# Minibinder variants against a universal stress protein

The target was a universal stress protein from Pseudomonadota.

Target sequence: MLKALVPVDGSRTSLRAVEHVIKLARACEPMAVVLVNVQVPPDSWEVQSFLKASEVQAIQDGKGNDAIDAAGHLLDEAGVAYERCVLHGPVAESIVAHAHQAGCDKIVMGARGESLLEEILIGSTTQAVIRVTDIPVTVVK

Starting binder: HRKYYSKKVLARILENGQAYVQEEGNLVIVIIIWKGKSIKGYFDLISKELFLEDEEDIKLLDEMLSQ

Folding the sequences together gives this model.
């Protein structure tokens, strides 16, 4: 069984990546999914001044889970097994580190943009992941 | 002119290289990057077969699979 790490942020682009994995799980071979969202520590001095570290993490966990929810619903409806995790840290490095830790065979990410006239436009997060990782990356348009 | 491969070949490809995919109806267009070259294939979601149409791409994929 292939295990695919799928980073999601609640955007349509990230959901297309999830939909692609669902189609492959049905048509090609059984797949398990690891859904992740990465929360970057806040830079705002106002946030850092008024909140404890535990309060920041709780807010970030809430935001991360909100970003994952739509993707989780799609996987639930499709009957595709998945686990979910909110990660904290630099985005690309956190994605790649968790893919290794969870034993993922590939990373599946959405392509950013909507240029209908030319090649796949790849968002900065997707480009950064490709640059950092030795794990195969599938980019979904 | 087409050469057909099983869905297991697609799974093997996706485990071993960068891929770019675009869905067009019941076809998944797959561009595989291997040794700095691109290989274009089509996966039919209904028949569950991968096929390639370009002779150079077929040669490249067959070379990749032999390793």
């Amino acid at each position: 069984m292939l295990k695919a790490l799928v980073p999601v942020d609640g955007s349509r682009t990230s959901l297309r990546a999830v939909e692609h994995v669902i189609k492959l799980a049905r048509a090609c071979e059984p797949m398990a999914v690891v859904l992740v969202n990465v929360q970057v520590p806040p830079d705002s001095w106002e946030v850092q001044s008024f909140l404890k570290a535990s309060e920041v993490q709780a807010i970030q966990d809430g935001k991360g889970n909100d970003a994952i929810d739509a993707a989780g619903h799609l996987l639930d409806e499709a009957g595709v097994a998945y686990e979910r995790c909110v990660l904290h840290g630099p985005v690309a490095e956190s994605i790649v580190a968790h893919a290794h830790q969870a034993g993922c065979d590939k990373i599946v990410m959405g392509a950013r943009g909507e240029s209908l006239l030319e090649e796949i436009l790849i968002g900065s997060t997707t480009q950064a992941v490709i640059r950092v990782t030795d794990i195969p990356v599938t980019v979904v348009k | 002119h087409r050469k057909y491969y099983s869905k297991k070949v697609l799974a093997r490809i996706l485990e071993n290289g960068q891929a770019y995919v675009q869905e067009e109806g019941n076809l998944v267009i797959v561009i595989i990057i291997w040794k700095g070259k691109s290989i274009k294939g089509y996966f039919d979601l209904i028949s569950k077969e991968l096929f390639l149409e370009d002779e150079e791409d077929i040669k490249l994929l067959d070379e990749m699979l032999s390793q």

All complexes were computer models, so structures and binding outcomes alike were predicted rather than measured.

## 1. L14→F and Y20→I

The first candidate combined L14→F in the binder's first helix with Y20→I in strand 2. The starting design had no reliable placement on the target, so neither old residue had assignable contacts. Predicted affinity was lower. The candidate's placement was also uncertain, and neither swap could be singled out.

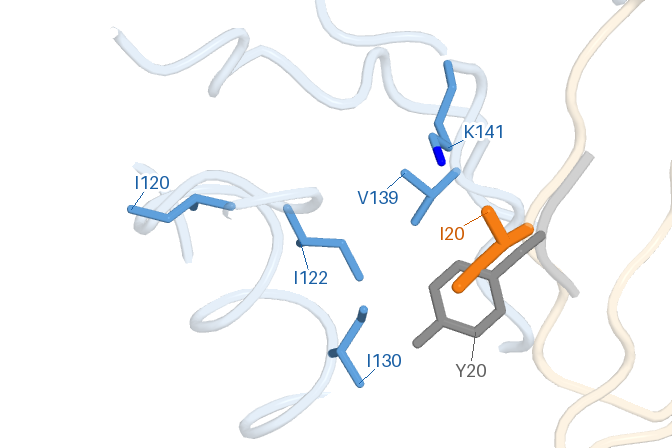
Binder swap Y20→I, with the old side chain in gray, the new one in orange, and target I120, I122, I130, V139 and K141 in blue. The close-ups each come from a single predicted structure, whose polar contacts are dashed; some don't hold up in repeat predictions, and the text doesn't count them.

## 2. A19→I and F43→E

A19→I enlarged a side chain in strand 2, while F43→E replaced an aromatic ring in strand 4 with an acid. The modelled interaction got weaker. With neither complex well defined, contacts offered no explanation.

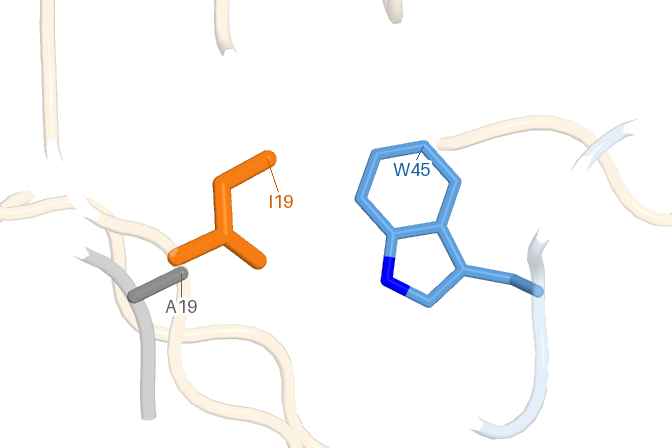
Binder swap A19→I, shown with target W45.

## 3. E15→R

E15→R reversed a charge in helix 1, where the glutamate had no established partner. Predicted affinity stayed about level, and the binder still lacked a dependable position. The swap was not kept.

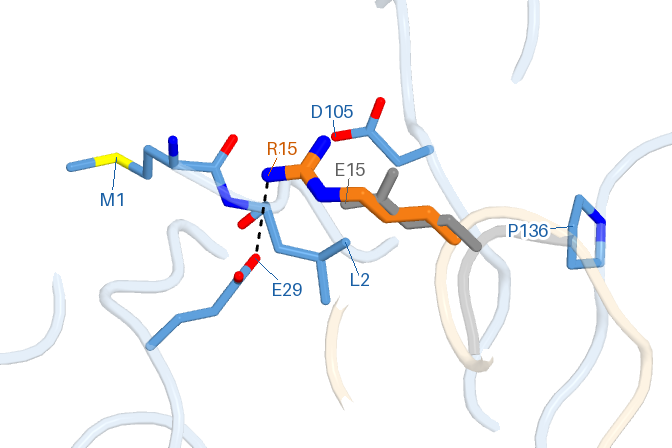
Binder swap E15→R with target M1, L2, E29, D105 and P136.

## 4. A19→T

A19→T gave strand 2 a small, branched side chain bearing a hydroxyl. This made little difference to the modelled interaction. The docking remained unresolved, and the starting design stayed the incumbent.

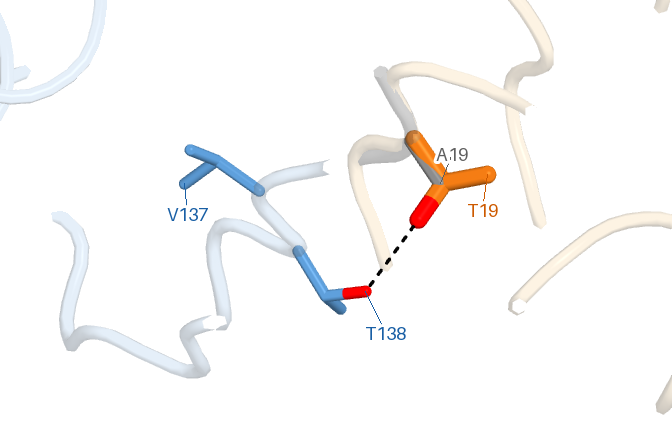
Target V137 and T138 beside binder swap A19→T.

## 5. K7→L

In helix 1, K7→L traded a positive charge for a hydrophobic side chain. The candidate had lower predicted affinity, with no trustworthy contacts to show why.

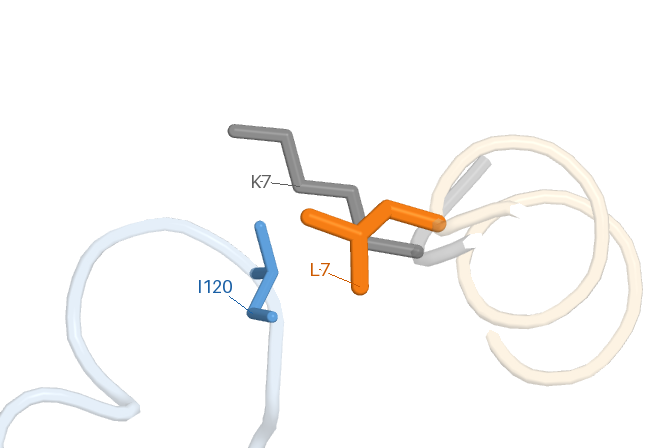
Binder swap K7→L, shown with target I120.

## 6. L14→R

L14→R put a long, charged residue at a hydrophobic position in the same helix. The modelled interaction weakened. Once again the complex was too uncertain to suggest a cause.

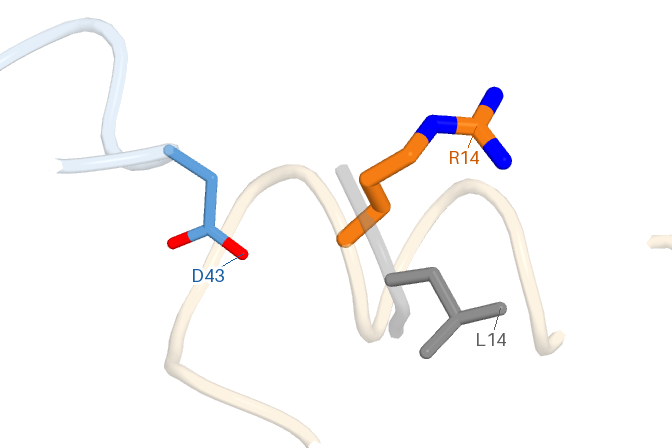
Binder swap L14→R, shown with target D43.

## 7. V28→I

V28→I added one carbon to a strand 3 residue whose contacts were unknown. Predicted affinity was higher, and this candidate became the incumbent. The binder now took a defined position, with its I28 against target H20. The extra bulk may have filled a gap and helped settle that arrangement.

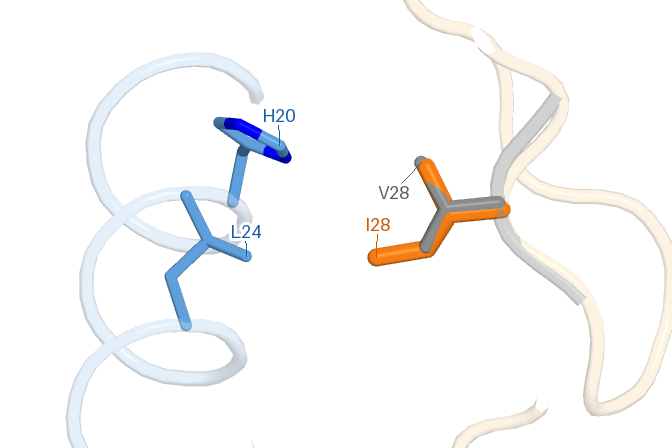
Binder swap V28→I with target H20 and L24.

## 8. Q22→K

Q22→K changed a strand 2 glutamine that rested against target K141. The modelled interaction became much weaker, and the binder lost its defined placement. Repulsion between the two lysines may have contributed in this background.

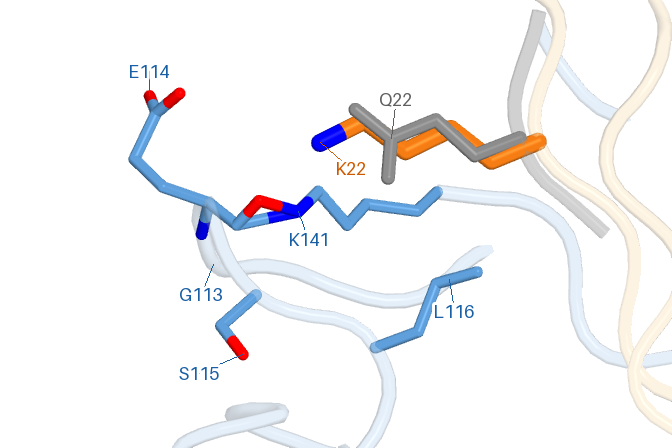
Binder swap Q22→K with target G113, E114, S115, L116 and K141.

## 9. A19→T and Q22→K

This candidate paired Q22→K, next to target K141, with A19→T. Binder A19 had formed backbone hydrogen bonds with target V137 and V139, as neighbouring strands do in a sheet. Predicted affinity was about the same as the incumbent's, so neither swap was retained.

Binder T19 preserved the pairing and added a hydrogen bond to target T138, while binder K22 lay against target K141. Since the lysine alone had been costly, threonine appeared to compensate, plausibly through that added bond.

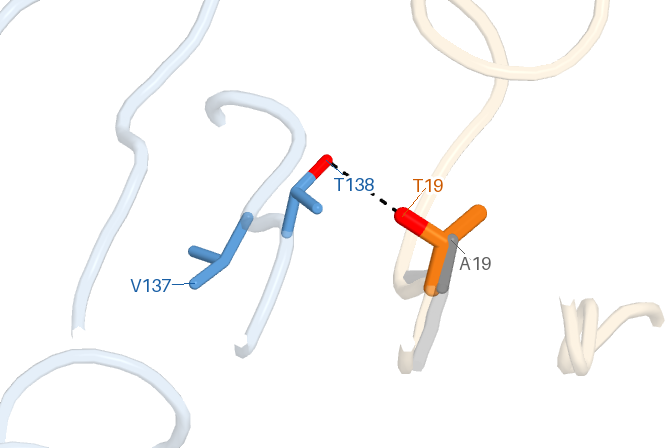
Binder swap A19→T with target V137 and T138.

## 10. Q22→M

Q22→M offered target K141 a flexible, nonpolar neighbour in place of glutamine. Predicted affinity came out lower, and the binder could no longer be placed reliably. A neutral, polar amide may have suited this spot better than either methionine or lysine.

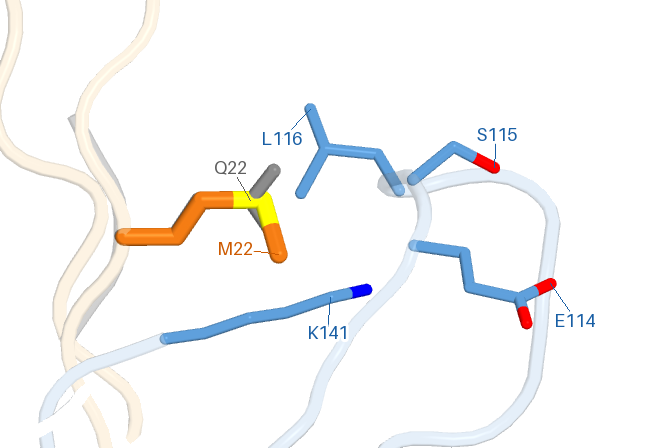
Target E114, S115, L116 and K141 around binder swap Q22→M.

## 11. I31→Y and K48→S

I31→Y altered a strand 3 residue with no consistent target contact, and K48→S shortened a strand 5 residue that leaned on target A27. Together they made the modelled interaction far weaker. No clear docking remained. Tyrosine might have disturbed the binder's own packing, but the two effects were not separated.

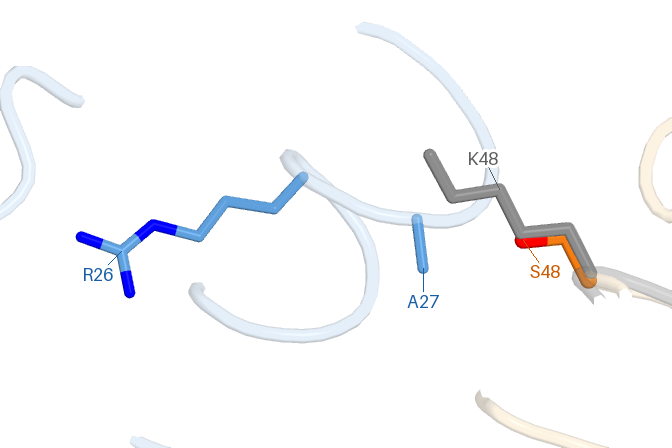
Binder swap K48→S with target R26 and A27.

## 12. E15→R and A19→T

Here E15→R accompanied A19→T. Binder E15 had touched target L2 but sat near the like charge of target E29, while binder A19 paired with the target's backbone. Predicted affinity was much higher, and both swaps joined V28→I in the new incumbent.

Binder R15 kept the contact with target L2, formed a salt bridge with E29 and hydrogen-bonded to the backbone of M1. Binder T19 again bonded to target T138. Turning repulsion into attraction while reinforcing the strand pairing probably explained the gain, though neither swap was tested alone on this incumbent. Each had been neutral in the starting design, perhaps because such bonds needed a settled interface.

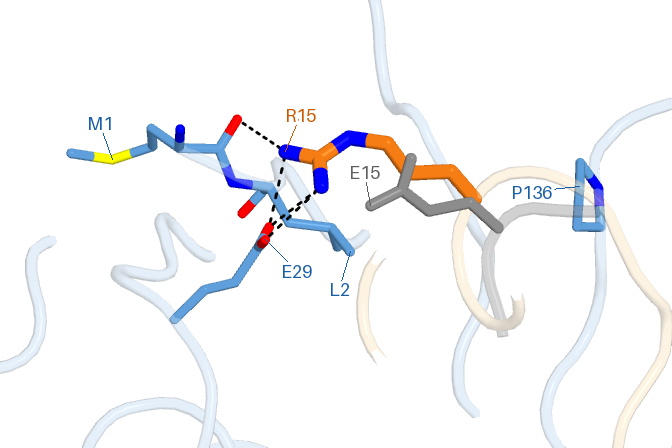
Binder swap E15→R with target M1, L2, E29 and P136.

## 13. F43→L

F43→L removed a strand 4 ring that lay against A27 and C28 on a target helix. The modelled interaction weakened sharply. Leucine only grazed target L24 and was probably too small to cover the same patch. A new salt bridge between binder R15 and target D105 did not make up the loss.

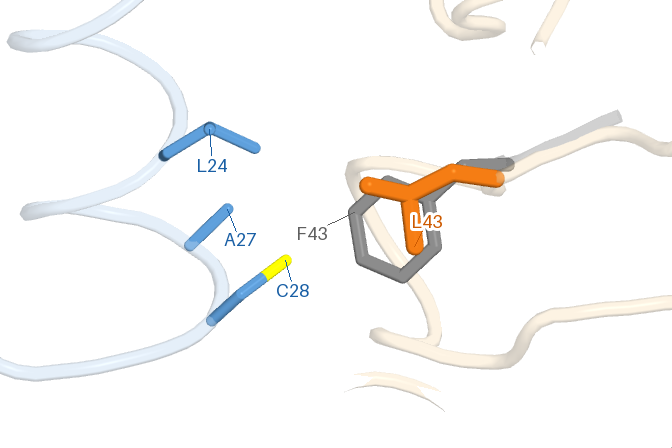
Target L24, A27 and C28 beside binder swap F43→L.

## 14. T19→I

T19→I replaced the threonine that paired with target V137 and V139 and bonded to T138. Predicted affinity was far lower, and the placement became uncertain. Isoleucine lacked the hydroxyl, but alanine had supported the pairing without one, so added bulk was probably also a problem.

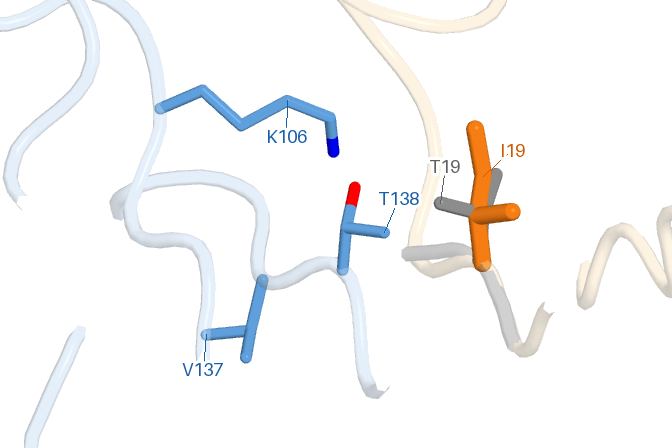
Binder swap T19→I with target K106, V137 and T138.

## 15. L14→V

L14→V shortened a helix 1 side chain nestled against target L24 and K106. The result was a much weaker modelled interaction. Valine still reached both residues, and binder G17 gained a backbone hydrogen bond to target K106, but binder R15 lost its bond to target M1. Valine's poor fit to helices may have shifted this segment, although the contacts did not fully explain so large a loss.

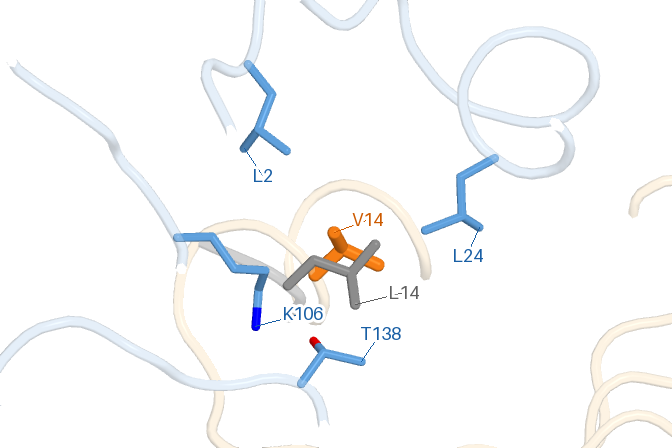
Binder swap L14→V with target L2, L24, K106 and T138.

## 16. G17→N

G17→N added a side chain in the loop before strand 2, where glycine only brushed target P136 and V137. The modelled interaction got much stronger, making this candidate the incumbent. Binder N17 made a backbone hydrogen bond to target K106, and binder L14 gained contact with target L2. Asparagine tolerates many turn shapes favoured by glycine while being less flexible, so it may have acted by steadying the loop.

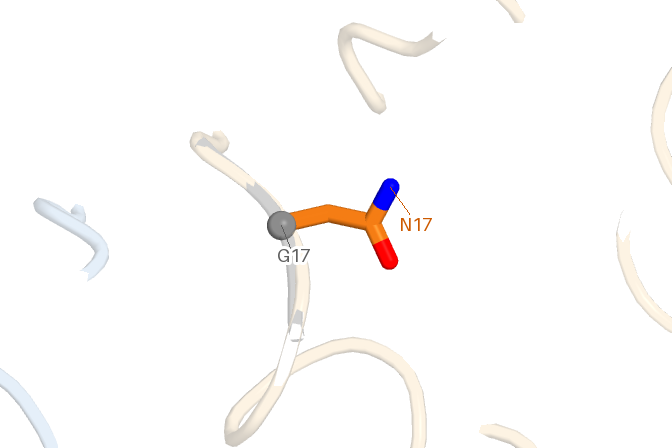
Binder swap G17→N, with no target residue near enough to draw.

## 17. K48→G

K48→G removed the strand 5 side chain that met target A27. Predicted affinity was essentially unchanged, and the incumbent stayed. Glycine scarcely reached target A27, but binder F43 gained contact with target L24, possibly offsetting the loss.

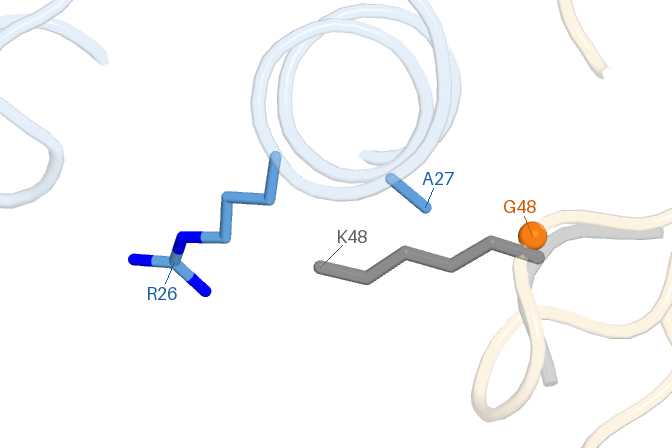
Target R26 and A27 beside binder swap K48→G.

## 18. Q18→I

Q18→I made a loop position hydrophobic where glutamine lay across target I130 and V137. The modelled interaction held roughly steady, and the swap was not adopted. Isoleucine only skimmed both residues, suggesting that close packing here contributed little.

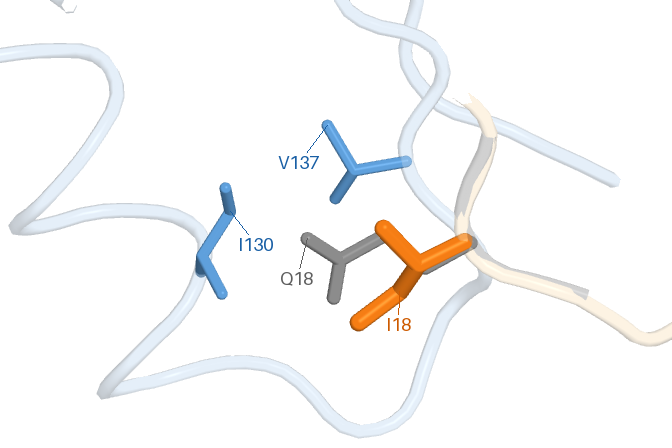
Binder swap Q18→I with target I130 and V137.

## Final design and what the target wanted

Candidate 16 was best overall, carrying E15→R, G17→N, A19→T and V28→I. It had a confidently modelled interface and far higher predicted affinity than the start.

Final binder: HRKYYSKKVLARILRNNQTYVQEEGNLIIVIIIWKGKSIKGYFDLISKELFLEDEEDIKLLDEMLSQ

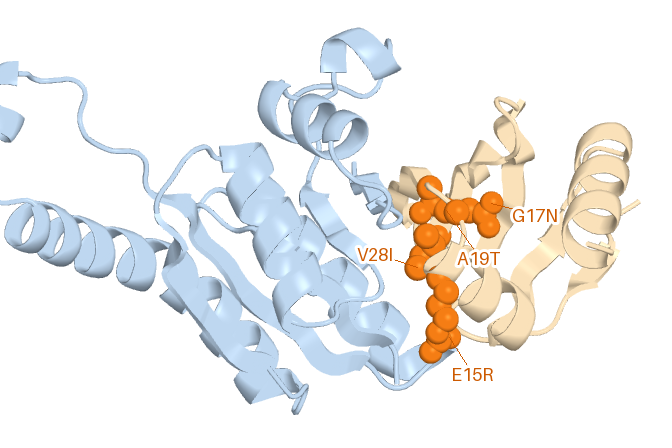
The final complex, with the target in pale blue, the binder in pale orange and side chains changed from the start as orange spheres.

The predictions favoured a binder strand running along the target's V137–K141 segment, held by backbone hydrogen bonds from binder T19 and V21. Position 19 did best with a small hydroxyl-bearing residue facing target T138, and position 22 with neutral glutamine beside target K141.

Against the target's H20–C28 helix, the models preferred substantial hydrophobic side chains: binder L14, I28 and F43. Nearby, they favoured arginine at binder position 15, opposite target E29 and in combination with T19, and asparagine at loop position 17. Binder Y20 also contacted target I122 and V139, and binder E23 formed a salt bridge with target K23, though neither was varied alone. Binder positions 18 and 48 each tolerated a single swap.

The changes to avoid, judging by predicted affinity, were shrinking binder L14 or F43, placing a bulky hydrophobic residue at 19, and putting lysine or methionine at 22.